# Reading a helical, charged surface on elongation factor G

One arginine stands out on this surface. It lies on a helix with acidic residues along the same face, so a binder has to deal with both signs of charge at close quarters. The target is elongation factor G from *Aquisphaera giovannonii*, a member of the family that helps move tRNA and mRNA through the ribosome. The chain used here may be only one domain of it.

Target sequence: MALWTVDREFDQPIRHACLTASGGSYVAVFTLRLAPDLDDAAVRFVNAVEDPEVGHWALHIEEGVRAYVETRAAAGFPVGYLRVTLVEITLHPVDSQPYRFREAAVMAMTQAFEAVGVELS

The binder is a nanobody, numbered sequentially along the chain shown.

Starting nanobody: EVKLVESGGGLVQPGGSLRLSCAASGSILSLYAVGWYRQTPGKQRDLVADILSDGTIYYGDSVKGRFTISRDNTKNTVYLQMNSLKPEDTAVYYCYGFTALSGSYWGQGTQVTVSS

Co-folded model of the target and the binder:
Amino acid sequence: MALWTVDREFDQPIRHACLTASGGSYVAVFTLRLAPDLDDAAVRFVNAVEDPEVGHWALHIEEGVRAYVETRAAAGFPVGYLRVTLVEITLHPVDSQPYRFREAAVMAMTQAFEAVGVELS
Amino acid sequence: EVKLVESGGGLVQPGGSLRLSCAASGSILSLYAVGWYRQTPGKQRDLVADILSDGTIYYGDSVKGRFTISRDNTKNTVYLQMNSLKPEDTAVYYCYGFTALSGSYWGQGTQVTVSS
Repeated sequence: MALWTVDREFDQPIRHACLTASGGSYVAVFTLRLAPDLDDAAVRFVNAVEDPEVGHWALHIEEGVRAYVETRAAAGFPVGYLRVTLVEITLHPVDSQPYRFREAAVMAMTQAFEAVGVELS
Repeated sequence: EVKLVESGGGLVQPGGSLRLSCAASGSILSLYAVGWYRQTPGKQRDLVADILSDGTIYYGDSVKGRFTISRDNTKNTVYLQMNSLKPEDTAVYYCYGFTALSGSYWGQGTQVTVSS
């Protein structure tokens, strides 16, 4: 069974919003950069954002990336030879919670694989 | 689909203890994360504790050292042991589950009230 990766370096932005009675607001906004990494069969996550306040939110984004990878493997479409880098994030000062970042990361990975996912032969 | 049902909430005095249970209708091993959030009126749900599929545990800052999350995979149940309870722990406590396929799952909630 062949591993899936991406066919090129690809930036996937995500804007995960929470709709309120007065309008929408964004609760998780970040960009993941996916690239093939043919030297390592694993999926690697890298936080490239230097702000110390970002560091702990990057852990929850990685949790969503890892959940996506596990779901792909269970469905028979395993992922490997992939580097996922957090390159940009906008923090909401009021409503940051781990589950929001996990959800947004799954959405970002799903969209990226729909766009540039490839099975290695 | 996994359904989550909480129990064990109630009224307790400051300094007291409660144990919450969350029964899952399917295997909790199918969940990437399982745990507890809590909510007071007018505020968002805040992390209390969760366990990831690899065994990693996170606690909210305000409960660290007082609350302990655990799971019993044979009973498909997640527990929250709450010790040294304070009035600020008063909230509705929601069992939480997460998969990449279906996103966040929430129970109906159980009220915990800490008051003399």

Both the structures and the verdicts on binding below come from computer prediction; nothing here was measured.

The arginine is the target's R102. In the starting model the binder's D50 forms a salt bridge with it, and Y96 hydrogen-bonds to it while resting on the target's Y99. The binder's Y32 lies across E63, R66, A67 and E70 of the target. Framework residues Y37, D46, L47 and W106 cover the stretch from Q97 to Y99. Each mutant below is compared with the parent, the best design so far.

## 1. D50→Q

Can a neutral side chain replace the acid in CDR2 that forms the salt bridge with the target's R102?

The mutant is predicted to bind far more weakly, and the parent stays. The model finds no reliable placement for Q50. Glutamine is polar but uncharged, so the likely loss is the charge pairing with R102.

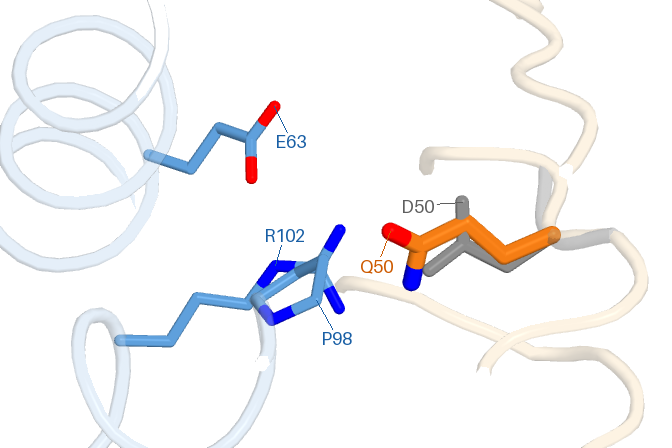
D50→Q laid onto the parent's pose, with the target's E63, P98 and R102 (old side chain gray, new one orange, target blue). Here and below, any dashes link polar atoms that lie close in one sampled model; the text goes by what most predictions agree on, which may be fewer bonds.

## 2. A100→L

A100, in CDR3, sits against the target's A67 and V106. Would a larger greasy side chain fill this spot better?

The parent is kept, because this mutant is predicted to bind much more weakly. The complex can't be positioned with confidence. Leucine suits greasy neighbors, so its extra bulk is the likelier problem.

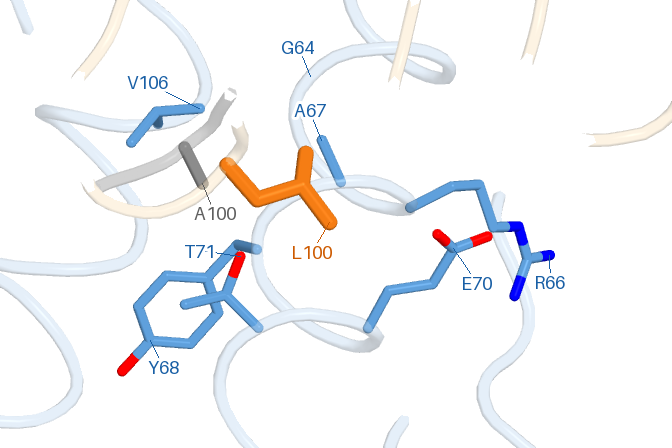
A100→L laid onto the parent's pose, near the target's A67, E70 and V106.

## 3. L52→R

L52, in CDR2, rests on the target's E63. Does a positive charge do better beside that acid?

Binding is predicted to be far weaker, so the parent is unchanged. No dependable pose emerges, and so no contacts show why. Arginine could in principle pair with E63, but it is also longer than leucine and close to the positive R102, which may count against it.

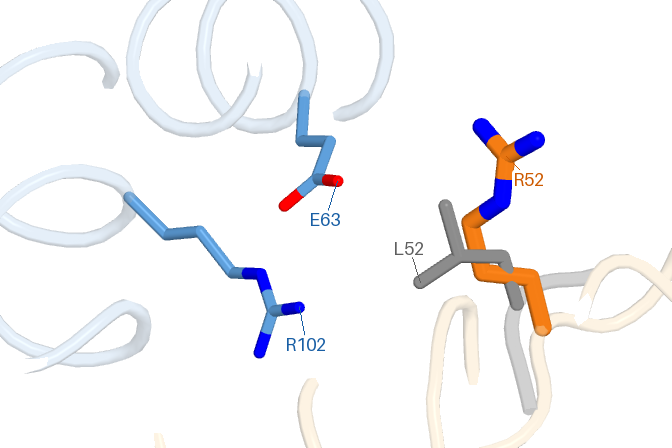
L52→R laid onto the parent's pose, with the target's E63 and R102.

## 4. L52→I

What if the same residue stays greasy and keeps its size, changing only where it branches?

This mutant is predicted to bind more tightly and becomes the parent. I52 still rests on the target's E63, just as leucine did. The listed contacts don't explain the gain; a better fit of the branched side chain is only a possibility.

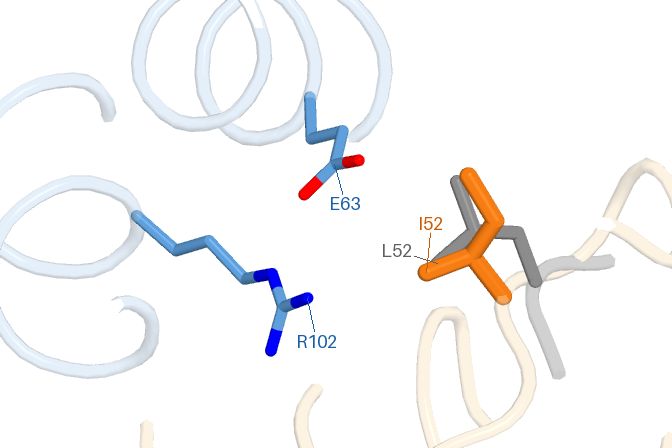
L52→I beside the target's E63 and R102.

## 5. T56→I and Y58→F

In CDR2, T56 has no lasting contact with the target, while Y58 lies against H60 and E63 and hydrogen-bonds to E63. Can both positions become greasier?

Together they are predicted to bind far more weakly, and the parent remains. Neither new side chain can be placed reliably. Phenylalanine can't make tyrosine's hydrogen bond to E63, which may contribute, but the pair doesn't show which mutation does the harm.

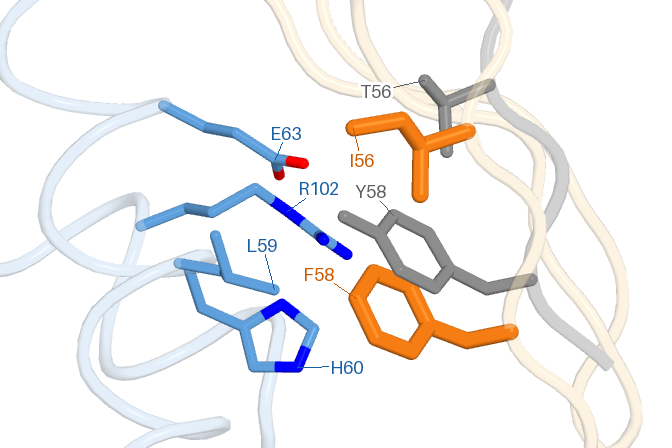
T56→I and Y58→F, with the target's L59, H60, E63 and R102.

## 6. Y32→L, D50→N and F98→G

Y32 covers the target's E63, R66, A67 and E70; D50 holds R102; and F98, in CDR3, rests on R102 and E103. Can all three be pared back at once?

A much weaker binder is predicted, and the parent stands. The model can't settle the complex. Two aromatic rings and a negative charge disappear together, which probably strips away too much, though no single mutation can be blamed.

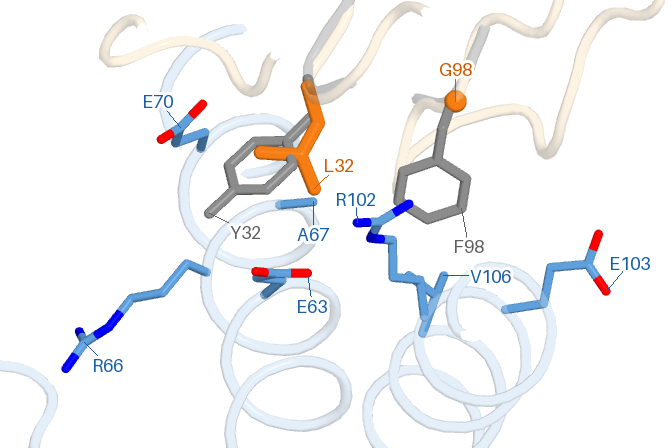
Y32→L and F98→G laid onto the parent's pose, with the target's E63, A67, E70, R102 and E103.

## 7. Y58→G

How much does the side chain at 58 matter, given that Y58 touches the target's H60 and E63 and hydrogen-bonds to E63?

Without it, binding is predicted to be far weaker, so the mutation is dropped. No trustworthy pose remains. Glycine has no side chain with which to replace either the ring's contacts or the hydrogen bond.

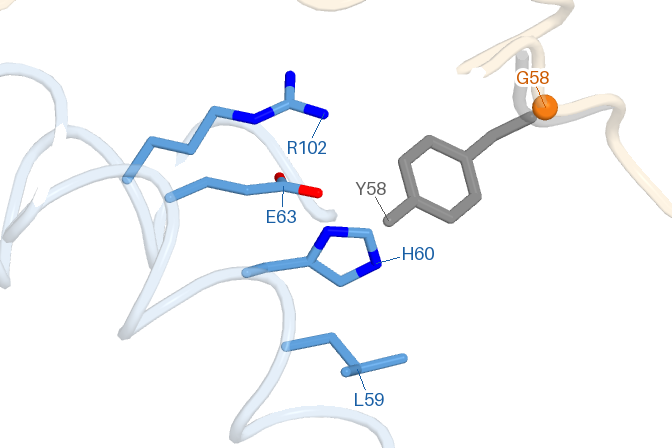
Y58→G laid onto the parent's pose, near the target's L59, H60 and E63.

## 8. D54→S and Y58→F

Here Y58→F returns, now alongside D54→S. D54 makes no lasting contact with the target, and Y58 has the contacts just described. Does the new company matter?

The mutant is predicted to bind far more tightly and becomes the parent. F58 now lies against the target's H56, L59 and H60, a setting that suits a greasy aromatic ring, while S54 still touches nothing steadily. Elsewhere, Y32 gains hydrogen bonds to E70 and to the backbone of R66, and A33 reaches R102; F98 leaves E103 and A100 leaves V106. The mutations can't be credited separately, but losing tyrosine's hydroxyl is evidently not fatal in itself.

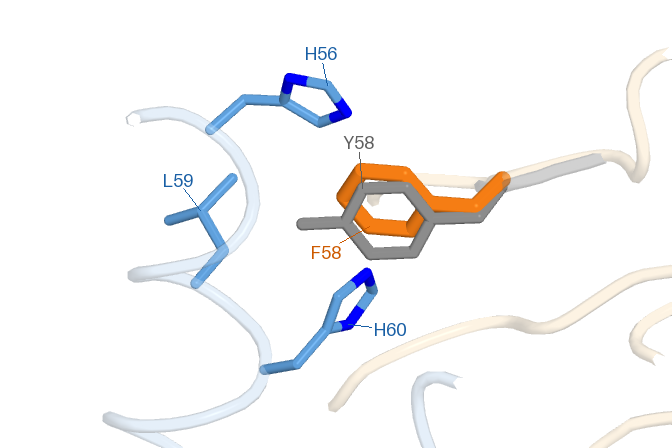
Y58→F, with the old binder laid onto the new pose, beside the target's H56, L59 and H60.

## 9. I52→F and Y96→S

I52 rests on the target's E63; Y96, in CDR3, rests on Y99 and hydrogen-bonds to R102. Can an aromatic ring move from one loop to the other?

The swap is predicted to bind far more weakly, leaving the parent in place. The pose is unreliable. Serine is too small to replace tyrosine's broad contact with Y99, a plausible cause, but the bulkier F52 may share the blame.

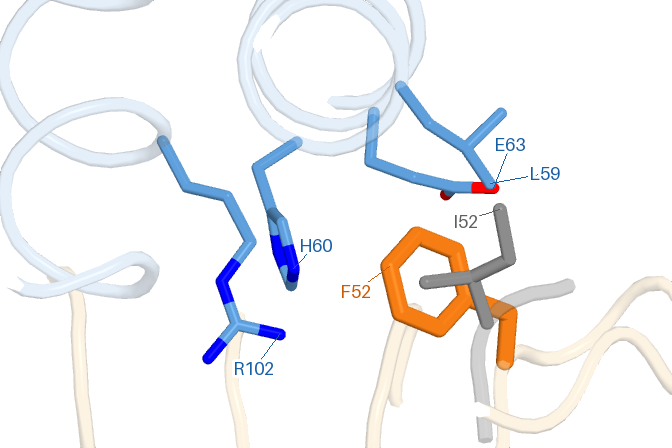
I52→F near the target's L59, H60, E63 and R102.

## 10. S53→R, T56→E and L101→A

S53 makes hydrogen bonds to the target's E63 through both its backbone and its side chain. T56 has no steady partner, and L101, in CDR3, only brushes T71. What happens when all three change?

Tighter binding is predicted, and this mutant becomes the parent. Yet the visible contacts are thin: R53 lightly touches E63, E56 grazes L59, and A101 touches nothing steadily. Opposite charges on R53 and E63 may help, but the contacts don't account for the gain, and the three mutations remain tangled.

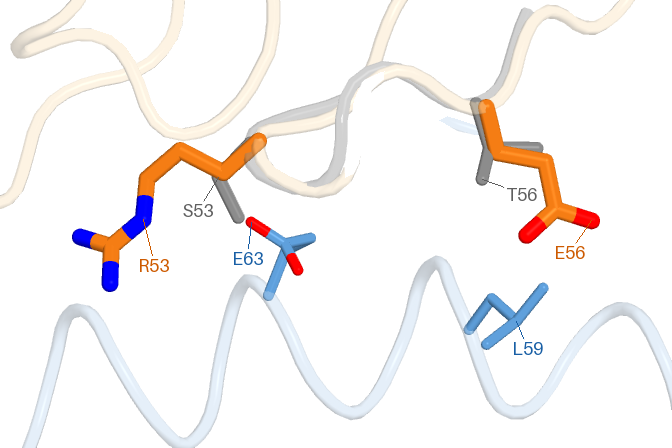
S53→R and T56→E beside the target's L59 and E63.

## 11. R53→S

Is the arginine needed, given that it only skims the target's E63?

Reverting it alone is predicted to bind far more weakly, so the parent keeps R53. The model loses its confident placement. In this background, then, the arginine matters more than its light contact suggests, perhaps because its positive charge suits the acidic surroundings.

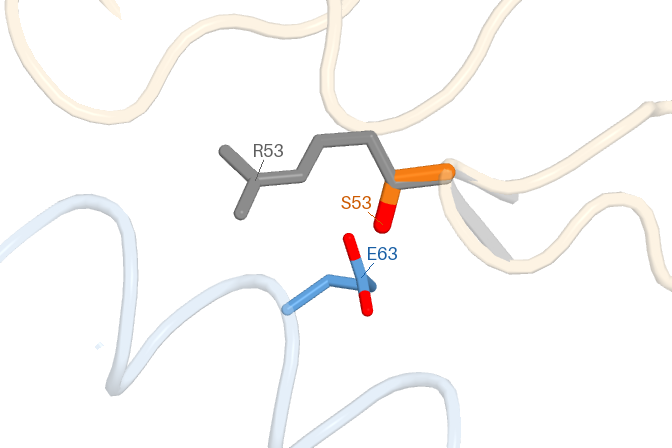
R53→S laid onto the parent's pose, beside the target's E63.

## 12. Y32→D

Y32 lies across the target's E63, R66, A67 and E70, with hydrogen bonds to E70 and the backbone of R66. Can a small acid take over?

It is predicted to bind far more weakly, and the parent stays. D32 keeps only the contact with A67 and puts a negative charge near E70, so repulsion is a likely cost. R53 gains a salt bridge with E70, while S104 no longer rests on E103.

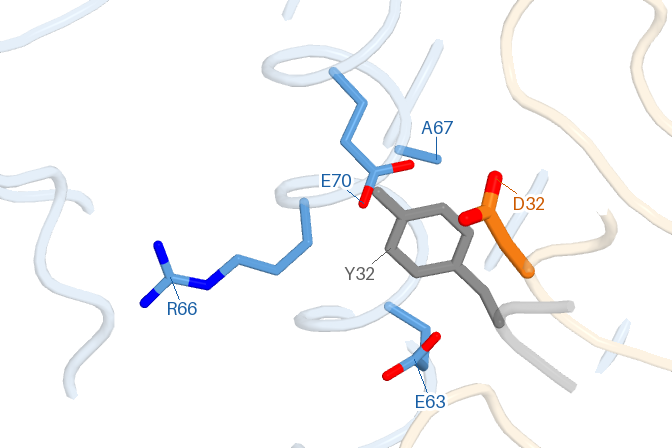
Y32→D among the target's E63, R66, A67 and E70.

## 13. Y32→F, F58→I and Y96→F

What if Y32 and Y96 lose their hydroxyls while F58, resting on the target's H56, L59 and H60, loses its ring? Y32's contacts are as before, and Y96 touches Y99 and hydrogen-bonds to R102.

The parent survives again: far weaker binding is predicted. F32 keeps all four neighbors but neither hydrogen bond. I58 loses L59, and F96 rests on R102 but no longer on Y99. R53 picks up a salt bridge with E70, which doesn't make up for the rest. The lost hydrogen bonds probably matter, though the mutations can't be ranked.

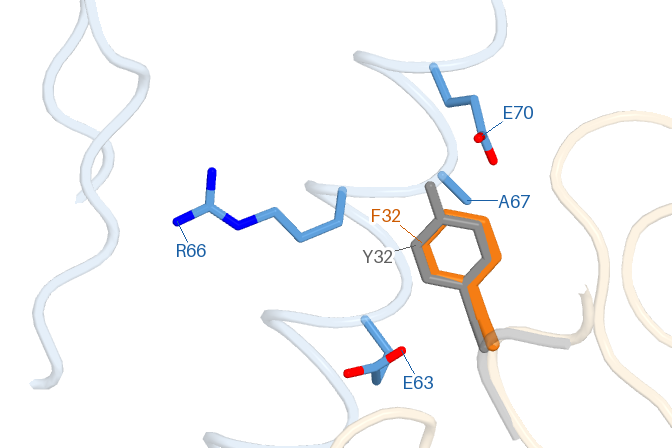
Y32→F with the target's E63, R66, A67 and E70.

## 14. Y32→E and F98→L

Would a longer acid serve at 32, where the tyrosine has the same contacts and hydrogen bonds, if F98, resting on the target's G64, A67 and R102, also becomes leucine?

No: the prediction is much weaker binding, and the parent is retained. The complex has no reliable pose. Glutamate would bring negative charge toward E63 and E70, a likely problem, although the loss of F98's ring is mixed in.

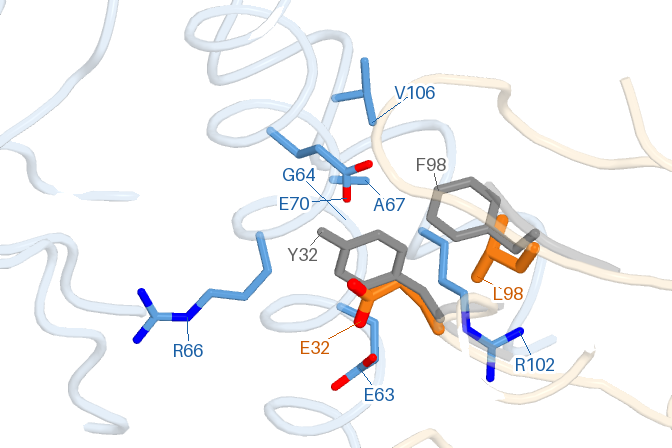
Y32→E and F98→L laid onto the parent's pose, with the target's E63, A67, E70 and R102.

## 15. F58→Y and A101→D

F58 rests on the target's H56, L59 and H60, and A101 has no steady contact. Does restoring the hydroxyl at 58 help when an acid arrives at 101?

The mutant is predicted to bind more weakly, and the parent carries on. Y58 keeps H56 and H60 but loses L59, D101 finds no partner, and S104 moves off E103. A polar hydroxyl may suit the greasy L59 less well, but A101→D could also be responsible.

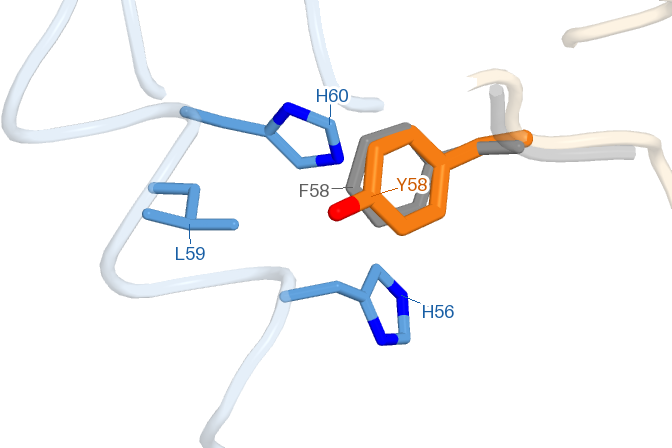
F58→Y beside the target's H56, L59 and H60.

## 16. A33→L, D50→E and Y96→D

A33, in CDR1, touches the target's R102, which also pairs with D50 and hydrogen-bonds to Y96; Y96 rests on Y99 too. Can the whole cluster be rebuilt?

This version is predicted to bind far more weakly, so the parent is untouched. No dependable pose results. D50→E preserves the charge, so charge alone doesn't rescue the cluster; added bulk and the lost ring at 96 are plausible causes that can't be separated.

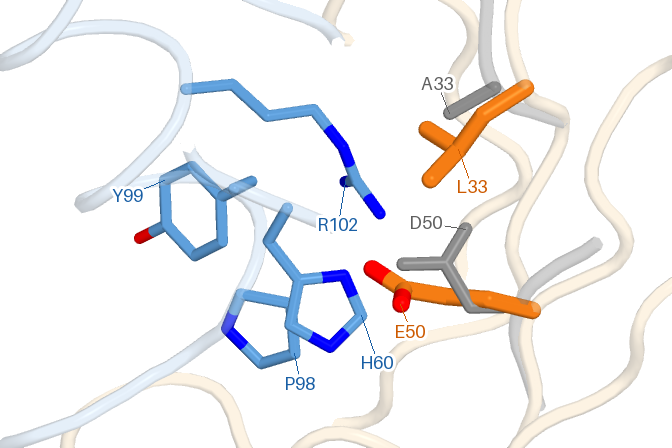
A33→L and D50→E laid onto the parent's pose, near the target's P98, Y99 and R102.

## 17. Y32→I

Can a purely greasy side chain replace Y32, with its four neighbors and its hydrogen bonds to the target's E70 and the backbone of R66?

Weaker binding is predicted, and the parent holds. I32 touches only E63 and A67. R53 forms a salt bridge with E70, but S104 leaves E103. Isoleucine can't form the side-chain hydrogen bonds that tyrosine does, which likely explains part of the loss.

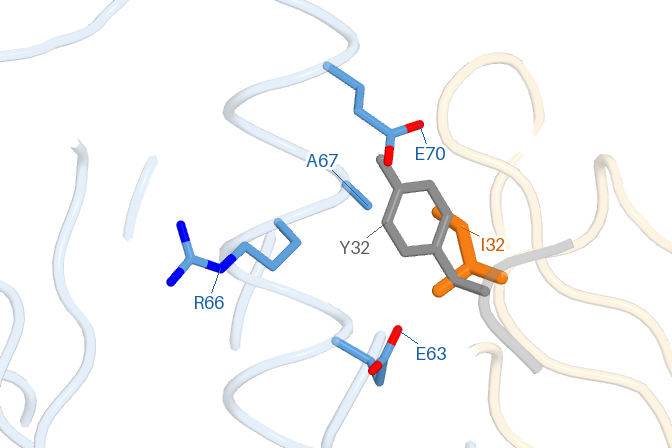
Y32→I among the target's E63, R66, A67 and E70.

## 18. Y32→V

And a smaller greasy residue at the same place, where Y32 makes those same contacts?

Here the predicted binding is far weaker, and the parent stays. V32 reaches only the target's E63. R53 pairs with E70, Q44 meets D95 and D46 rests on Q97, but F98 loses G64 and S104 loses E103. Valine is probably too short to cover the patch, as well as unable to hydrogen-bond through its side chain.

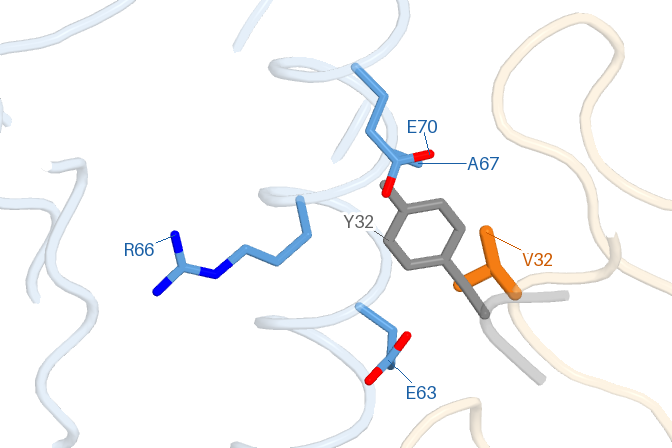
Y32→V among the target's E63, R66, A67 and E70.

## 19. Y32→I and F98→M

Does Y32→I fare differently if F98, which rests on the target's G64, A67 and R102, becomes a flexible methionine?

The pair is predicted to bind far more weakly, and the parent remains. I32 now only grazes E63 and A67, while M98 touches R102 and E103 but leaves G64 and A67. R53 gains its salt bridge with E70, and S104 again leaves E103. Since Y32→I alone costs less, F98→M seems to add to the damage, perhaps through the lost ring.

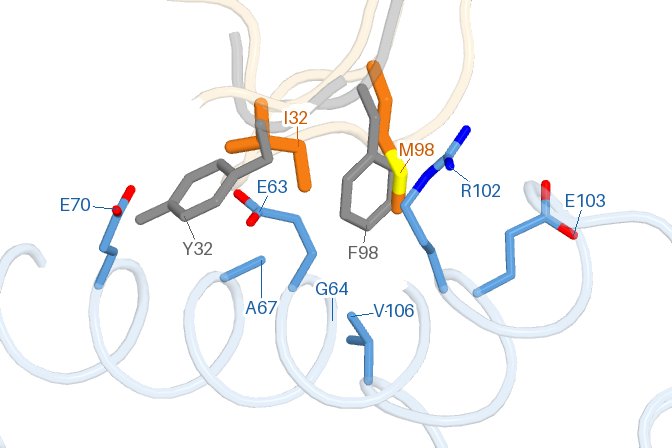
Y32→I and F98→M, with the target's E63, A67, R102 and E103.

## The design that remains

The overall best is the parent that emerged from the tenth mutant. It carries L52→I, S53→R, D54→S, T56→E, Y58→F and L101→A, and is predicted to bind far more tightly than the start, with a confident modelled interface.

Final nanobody: EVKLVESGGGLVQPGGSLRLSCAASGSILSLYAVGWYRQTPGKQRDLVADIIRSGEIFYGDSVKGRFTISRDNTKNTVYLQMNSLKPEDTAVYYCYGFTAASGSYWGQGTQVTVSS

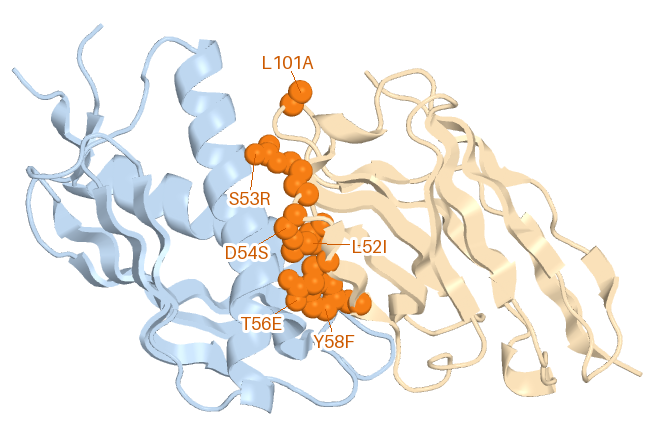
The whole final complex, with the target in pale blue, the binder in pale orange and the side chains that differ from the start as orange spheres.

## What this target wants from a binder

The predictions favor an aspartate at 50 to meet the target's R102. Neutral glutamine fails alone, and asparagine and the longer glutamate fail in company. Beside it, Y96 offers a ring to Y99 and a hydrogen bond to R102; every replacement tried there fails, though always alongside other mutations.

Position 32 favors tyrosine, which combines a broad ring with hydrogen bonds to E70 and the backbone of R66. Isoleucine, valine and aspartate each fall short alone. Acids look especially unsuitable so close to E63 and E70.

In CDR2, position 52 favors a mid-sized greasy residue, with isoleucine ahead of leucine and arginine a poor choice. Position 53 favors arginine over serine in the final background. Position 58 needs a real side chain, and phenylalanine suits H56, L59 and H60, although its success came with D54→S and its earlier failure with T56→I. The separate effects of positions 54, 56 and 101 remain unknown.

In CDR3, A100 should stay small, and F98 appears to be worth keeping as an aromatic ring. Framework residues Y37, Q44, D46, L47 and W106 hold the D95 to Y99 stretch in the model, but none was varied, so their importance is untested.

Overall, the predictions favor matching R102 with a well-placed acid, covering the helices with aromatic rings, and keeping extra negative charge away from E63 and E70. They advise against adding bulk at tight spots, or assuming that one new salt bridge will pay for a lost tyrosine.